The target was a SnoaL-like domain-containing protein from Actinomycetes.

Target sequence: MTTEEIITALERAWNAGDGEAWAANFAEDADFVDVVGRIQRGRATIARESQNIFDTIYRGSTLRIRQVSSRPLGGGFDLVHTATVLSIPAGPMAGEAQAVQTKLVHDGLIVSFHNTIRGDIATFARHDGDLAARSPQEWDS

Starting nanobody sequence: QLQLVESGGGLVQAGGSMRLSCAASRNIIGYVVGWHRQAPGKQRELVAKINLFTTSYADSVKGRFTISRDNTKNTVYLQMNSLKVEDTAVYYCAALNIYTVDTYWGQGTQVTVSS

Backbone model:
Amino acid sequence: MTTEEIITALERAWNAGDGEAWAANFAEDADFVDVVGRIQRGRATIARESQNIFDTIYRGSTLRIRQVSSRPLGGGFDLVHTATVLSIPAGPMAGEAQAVQTKLVHDGLIVSFHNTIRGDIATFARHDGDLAARSPQEWDS
Amino acid sequence: QLQLVESGGGLVQAGGSMRLSCAASRNIIGYVVGWHRQAPGKQRELVAKINLFTTSYADSVKGRFTISRDNTKNTVYLQMNSLKVEDTAVYYCAALNIYTVDTYWGQGTQVTVSS
Repeated sequence: MTTEEIITALERAWNAGDGEAWAANFAEDADFVDVVGRIQRGRATIARESQNIFDTIYRGSTLRIRQVSSRPLGGGFDLVHTATVLSIPAGPMAGEAQAVQTKLVHDGLIVSFHNTIRGDIATFARHDGDLAARSPQEWDS
Repeated sequence: QLQLVESGGGLVQAGGSMRLSCAASRNIIGYVVGWHRQAPGKQRELVAKINLFTTSYADSVKGRFTISRDNTKNTVYLQMNSLKVEDTAVYYCAALNIYTVDTYWGQGTQVTVSS
């Protein structure tokens, strides 16, 4: 599958809430690193864990995926960056979430998937007012 | 098991401010954390919640209350401004694991707003 075909299949699988269809885009021994840093190892685990979140915290959610970049690394590998918007209509995760992904793709299958929250650095620094107001050089003193 | 300990409650005059803290026994990045309250004779209600992406608030507190977190201290805060007598309640911190959906509760802290 091409990178564009993989992205389309991922979007379709998420929007159908289908963990097996989601995981079918992954190699049998693929790694999936989620936004909290948990590593899911293997297609079967990715299918089960994805189905769980589709049935619970992300029920009824809509995922849109945009390709940011794709470049060949040689040996049949591609490095792919994507950005996502996830709209969650109800429940504990209700709202809109943005994330960026890095994928390593080999022969039309994802072998590594790393998901990262698009966060606002000011939000992370807000609770430490002294740090948020200081330059990096001042932090060393 | 995740343990949650609330602090910061007490007596405050109407129009005043107060900050509640919810200290967690471990990293809470994979949890949805919420503040709930229960006034005498009433059902417990969700006041505010924070997850990895967003915050949300009950209509009765929008513009007055702010939920935030400091992951370096495993702590979630509820900043309460422009307090009203009707905000008087026991305030509970709750955390929901985003993968297992297990929910953990603190013991609560009393907030009393006098006129």

Nothing was measured; all structures and outcomes here were computed predictions.

## Mutant 1: G30A

G30A made predicted binding stronger. The glycine in CDR1 had only grazed target V36, whereas alanine rested against it, and binder V101 gained a contact with target T56. The added methyl group probably filled a small gap beside the nonpolar valine. This mutant became the incumbent.

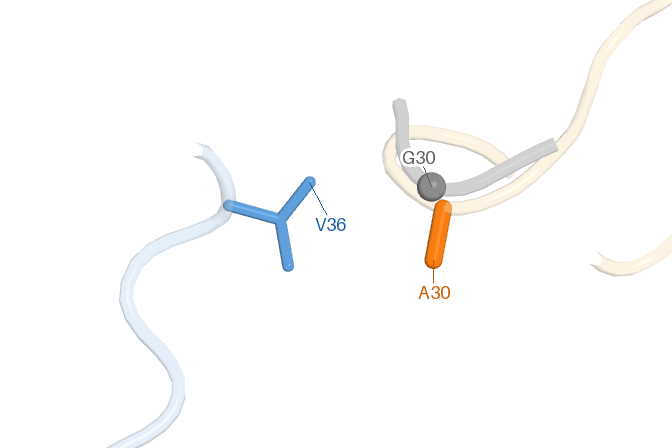
G30A beside target V36, with the old side chain in gray, the new one in orange and the target in blue. In every panel, a dashed line is a polar contact in that particular model; the text goes by what most predictions agree on, which may be fewer bonds.

## Mutant 2: I50N and Y99M

In predicted binding, the I50N/Y99M mutant was severely impaired, and it could not be placed reliably on the target. Binder I50 had made no consistent target contact. Y99, in CDR3, had hydrogen-bonded to target D34, lain against target V36 and R38, and formed a backbone hydrogen bond to target N52. Losing its ring and hydroxyl was a likely cost, although a polar residue at position 50 might also have disturbed the nanobody itself.

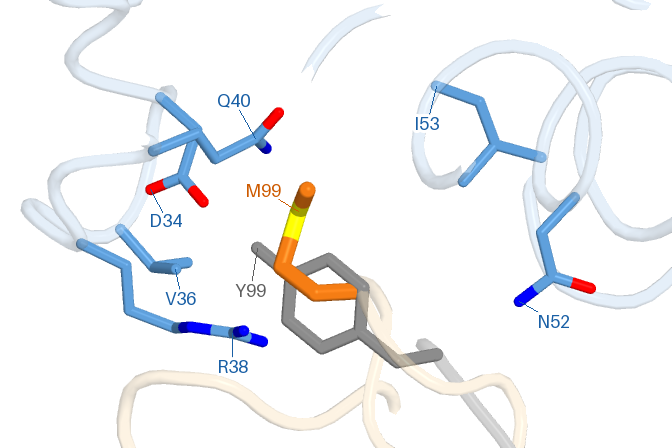
Y99M among target D34, V36, R38 and N52.

## Mutant 3: I29F and L52F

Set against the incumbent, the I29F/L52F mutant was predicted to be a weaker binder. F29 met target V36 as the isoleucine had. In CDR2, F52 kept the leucine's contacts with target V36, M93 and I117 and also reached V35. The contacts therefore did not explain the decline, and neither edit could be blamed individually.

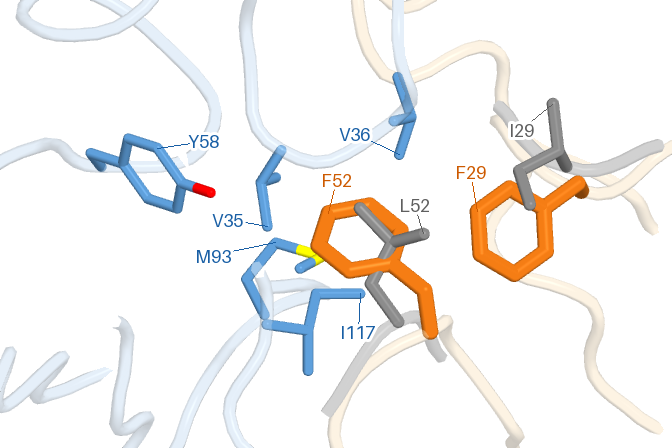
L52F and I29F with target V35, V36, M93 and I117.

## Mutant 4: I29Y

All told, the I29Y mutant was expected to bind far more weakly. Binder I29 had leaned on target V36, and with tyrosine there no dependable binding position emerged. Phenylalanine had preserved that contact in the previous mutant, so the hydroxyl may have added unwelcome length or polarity, although the accompanying L52F edit clouded the comparison.

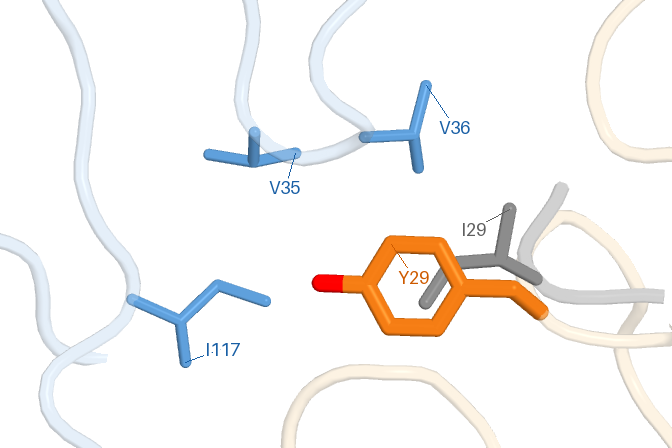
I29Y near target V35, V36 and I117.

## Mutant 5: I98N

Here I98N was examined, and it greatly diminished modelled binding. The CDR3 isoleucine had formed a hydrophobic contact with target I57, while the mutant's placement was uncertain. A polar amide was probably a poor partner for that hydrocarbon side chain, since it would give up water without receiving hydrogen bonds in return.

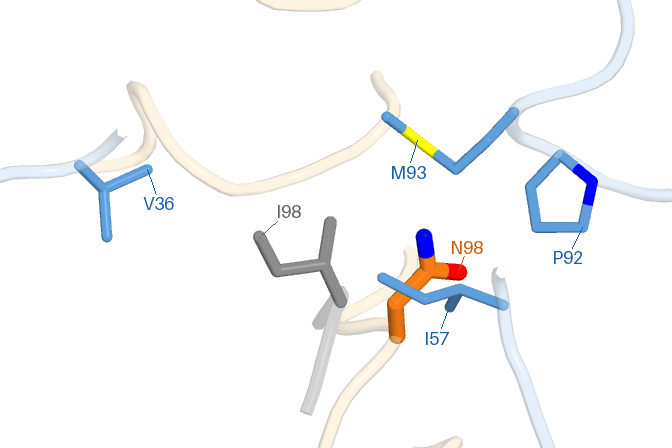
I98N overlaid on the incumbent's pose, with target V36, I57, P92 and M93.

## Mutant 6: Y99H

Y99H made predicted binding much weaker and left the complex poorly defined. Histidine is aromatic and can form hydrogen bonds, but it is shorter than tyrosine. It probably could not reach target D34 while also covering target V36 and R38, as Y99 had. This single edit showed that binder position 99 was sensitive on its own.

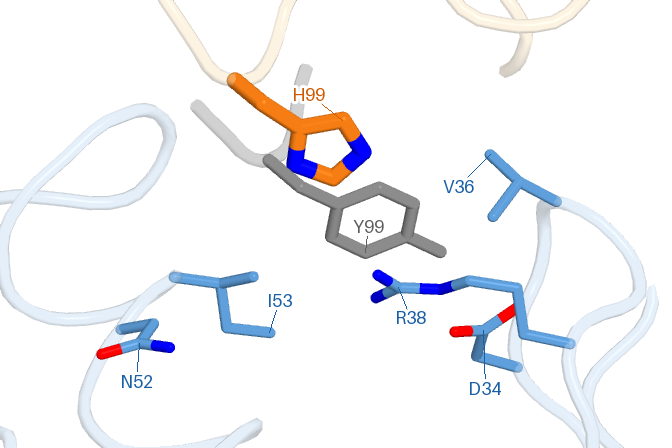
Y99H with target D34, V36, R38 and N52.

## Mutant 7: F53I and V101T

Computed binding was badly impaired in the F53I/V101T mutant, which had no clear position on the target. Binder F53, in CDR2, had nestled among target Y58, M93, A97 and I117, and binder V101, in CDR3, had touched target T56. One edit removed a broad ring and the other replaced a methyl with a hydroxyl. Both reduced nonpolar surface, and this mutant alone could not separate their effects.

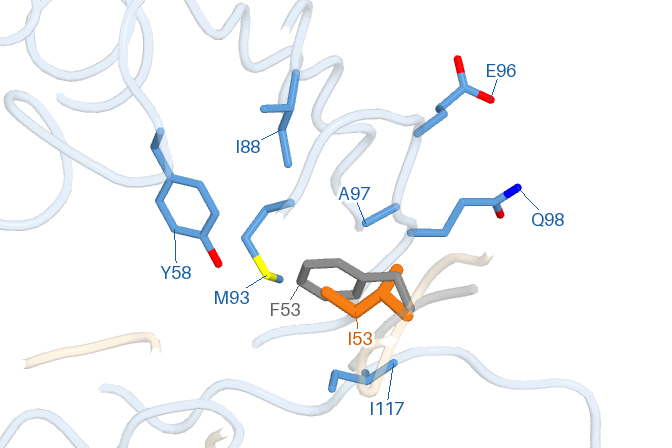
The F53I edit of the pair, among target Y58, M93, A97 and I117.

## Mutant 8: F53I

Compared with the incumbent, F53I alone gave a far weaker predicted binder, again without a trustworthy placement. Isoleucine is hydrophobic, but it probably could not span target Y58, M93, A97 and I117 as the flat ring had. This edit was sufficient for a large loss, which left the effect of V101T unknown.

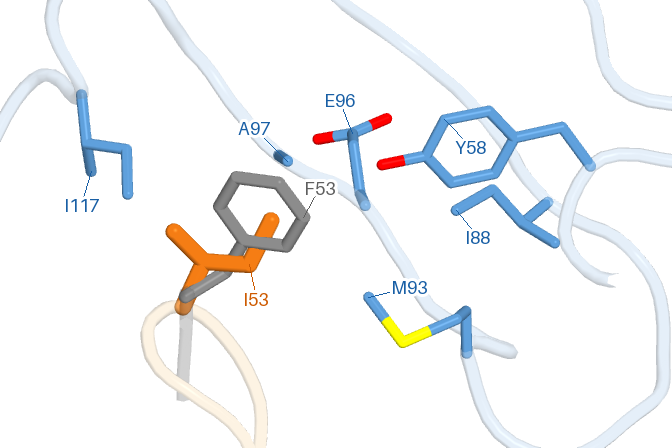
F53I alone, with target Y58, M93, A97 and I117.

## Mutant 9: L52D and Y99D

Overall, the L52D/Y99D mutant was predicted to bind much more weakly, and its contacts could not be assigned. Binder L52 had sat against target V36, M93 and I117, a nonpolar patch where burying a charge would be costly. Y99D replaced the hydrogen-bond partner of target D34 with a short acid that might repel it. Either edit could plausibly have caused the loss.

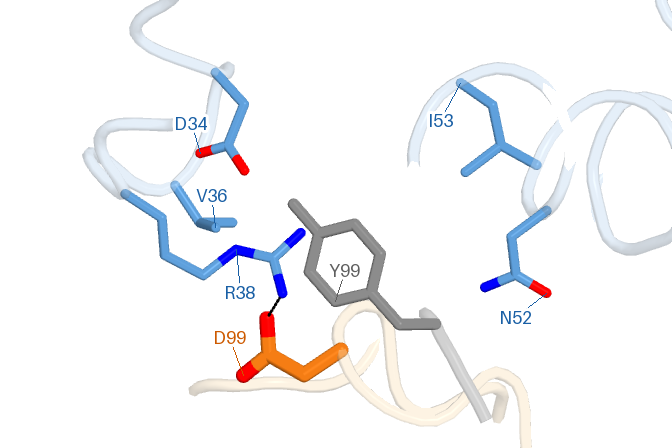
Y99D beside target D34, V36, R38 and N52.

## Mutant 10: T54I

T54I was tried next, and expected binding fell sharply. The CDR2 threonine had only brushed target A94, yet the mutant yielded no credible complex. So slight a contact did not account for the size of the loss. The position may have needed a polar group, or lacked room for a larger branched side chain.

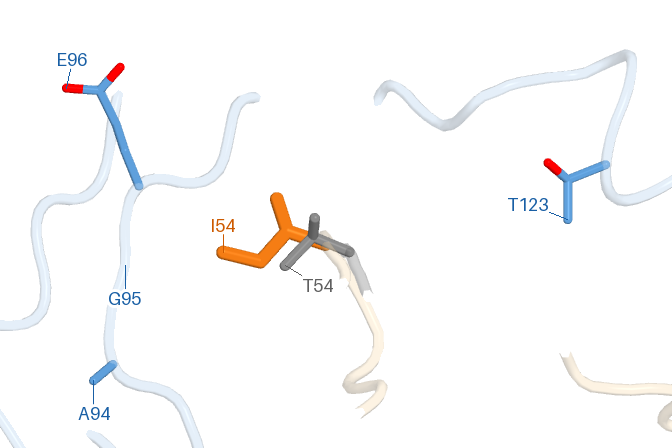
T54I near target A94, G95 and E96.

## Mutant 11: N51W

N51W made modelled binding far weaker, with no settled orientation on the target. Binder N51, in CDR2, had hydrogen-bonded to the backbone of target P92 and pressed against target M93. Tryptophan removed the small amide, and its double ring was probably too large to sit so close to the target loop.

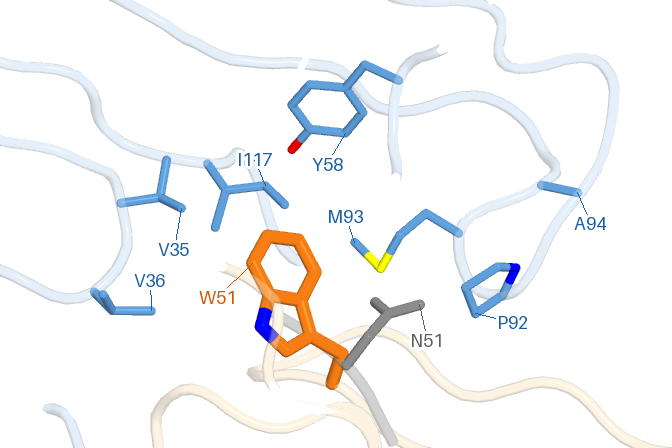
N51W with target P92, M93, A94 and nearby residues.

## Mutant 12: A30L

In predicted binding, the A30L mutant was heavily impaired. Binder A30 had fitted against target V36, but the leucine version could not be positioned with any certainty. Since alanine had outperformed glycine, the simplest inference was a space with room for a methyl group and little more.

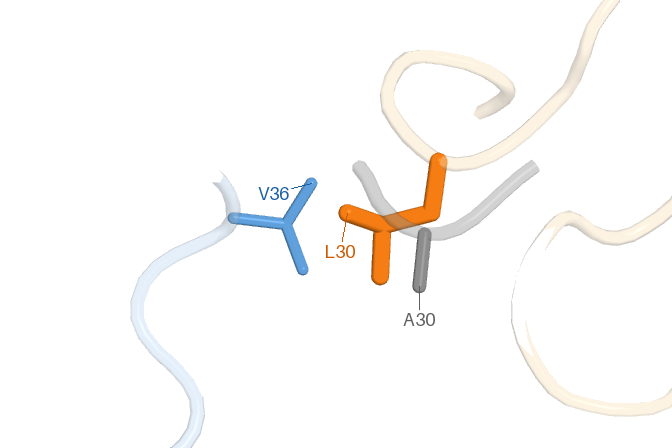
A30L next to target V36.

## Mutant 13: A30D and K49Y

The A30D/K49Y mutant, set against the incumbent, was computed to be a much weaker binder, and its interface was unresolved. A30D put a charge where alanine had met target V36. K49Y removed the flexible CDR2 lysine that had donated a hydrogen bond to the backbone of target G91. Both changes looked chemically unfavorable, but neither was tested alone.

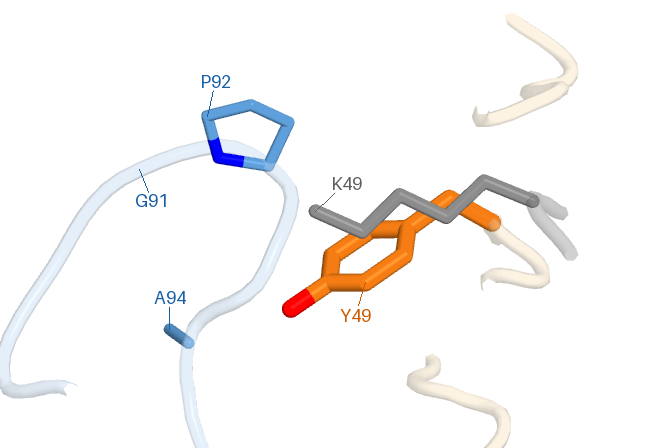
K49Y beside target G91, P92 and A94.

## Mutant 14: V32L

All told, the V32L mutant was expected to bind far less strongly. Binder V32, in CDR1, had rested on the ring of target P92, and leucine gave no reliable arrangement. The edit preserved hydrophobicity, so the likely problem was shape: a longer side chain, branching farther from the backbone, at a close-fitting contact.

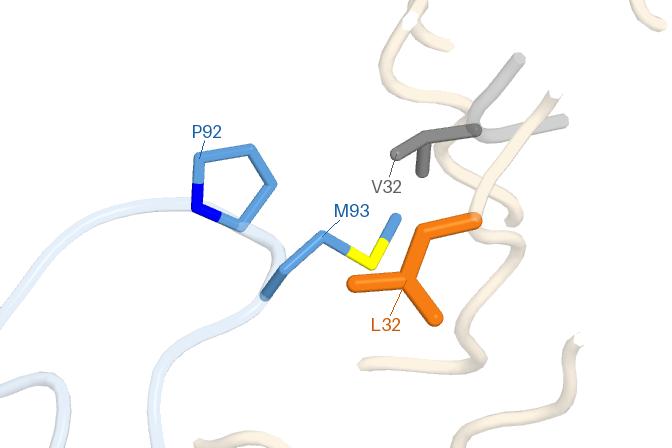
V32L with target P92 and M93.

## Mutant 15: F53V

Here F53V was examined, and predicted binding was greatly diminished. The mutant's position on the target was doubtful. Valine offered even less surface than isoleucine to replace the ring's contacts with target Y58, M93, A97 and I117. Together, the two substitutions suggested that small branched side chains underfilled this site.

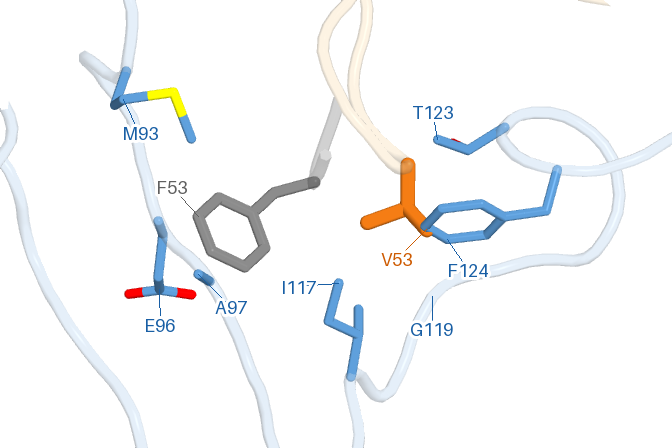
F53V overlaid on the incumbent's pose, with target M93, A97 and I117.

## Mutant 16: T54N

T54N made computed binding stronger. Where threonine had scarcely reached target A94, asparagine formed a hydrogen bond to the backbone of target E96. Binder L52 lost its contact with target M93, apparently an affordable cost. Alongside T54I, this suggested that the position suited a polar side chain long enough to reach the target's main chain. The mutant became the incumbent, carrying G30A and T54N.

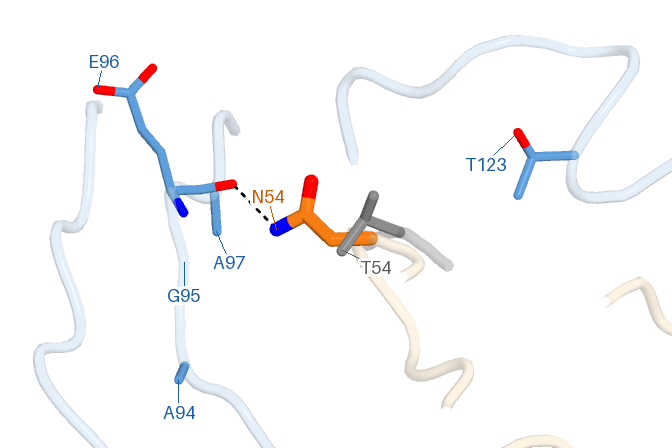
T54N alongside target A94, G95 and E96.

## Mutant 17: L52Y

In modelled binding, the L52Y mutant was impaired relative to the new incumbent. Leucine had contacted target V36 and I117. Tyrosine kept both, added target V35 and M93, and hydrogen-bonded to target Y58, while binder I98 gained a contact with target V36. These gains did not explain the outcome. As with the mutant containing L52F, a ring here touched more of the target yet fared worse, perhaps through crowding.

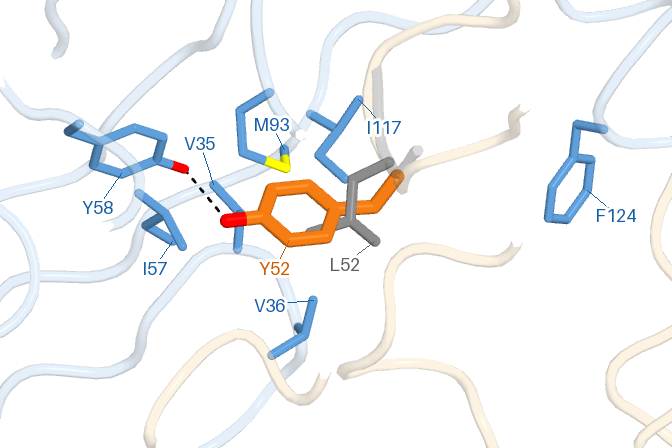
L52Y among target V35, V36, Y58, M93 and I117.

## Mutant 18: L52V and F53W

Set against the incumbent, the L52V/F53W mutant was a stronger predicted binder. V52 retained the leucine's contacts with target V36 and I117. W53 kept target A97 and I117, gave up M93, reached V35 and A99, and hydrogen-bonded to target Y58. The nanobody shifted on the target, and binder I98 picked up target V36.

Tryptophan offers a wider ring and a hydrogen-bond donor, and the smaller valine may have made room for it. Neither edit was tested alone, so the gain belonged to the pair, and both were kept.

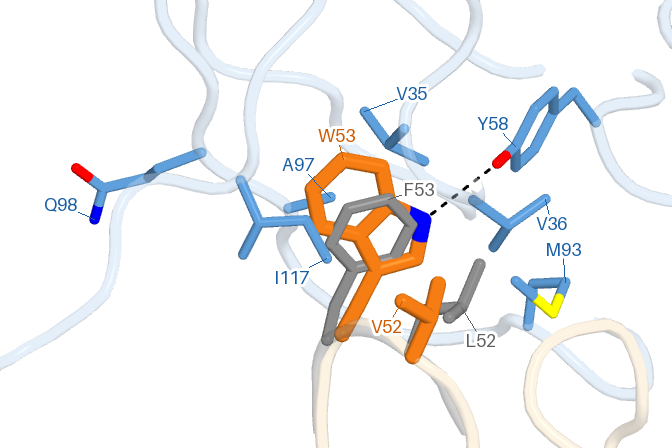
F53W and L52V with target V35, V36, Y58, A97 and I117.

## The resulting design

The best design overall carried G30A, L52V, F53W and T54N. It was predicted to bind far better than the starting nanobody, with a confidently modelled interface.

Final sequence: QLQLVESGGGLVQAGGSMRLSCAASRNIIAYVVGWHRQAPGKQRELVAKINVWNTSYADSVKGRFTISRDNTKNTVYLQMNSLKVEDTAVYYCAALNIYTVDTYWGQGTQVTVSS

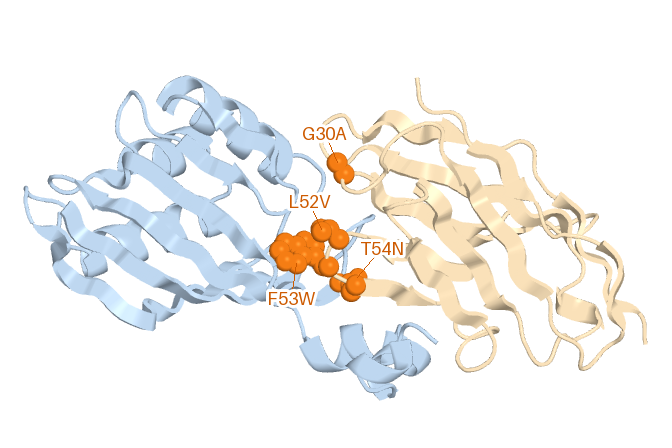
The whole final complex, with the target in pale blue, the binder in pale orange and the side chains that differ from the start as orange spheres.

## What the predictions favored

The predictions favored a mostly hydrophobic interface with a few well-placed hydrogen bonds. In CDR2, the best combination was a large aromatic at position 53 beside a compact aliphatic residue at 52, together covering target V35, V36, A97, A99 and I117. In CDR3, tyrosine was preferred at 99, where it linked target D34, V36, R38 and N52. Binder I29 and I98 added nonpolar contacts with target V36, I98 also met target I57, and binder V101 met target T56.

Along the target loop from G91 to M93, binder K49 and N51 supplied hydrogen bonds to the backbone, while binder V32 and L96 lay against the proline. Alanine was favored at binder position 30 and asparagine at 54, although the contacts they first made were not among those seen in the final, shifted complex.

The predictions argued against extra bulk at binder positions 30, 32 and 51, rings at 29 and 52, smaller aliphatic residues at 53, isoleucine at 54, asparagine at 98 and replacement of Y99. Mutants that put acids against the nonpolar surface also fared poorly, though each carried a second edit. Matching side-chain size and polarity to each site was a better guide to predicted binding than adding contacts.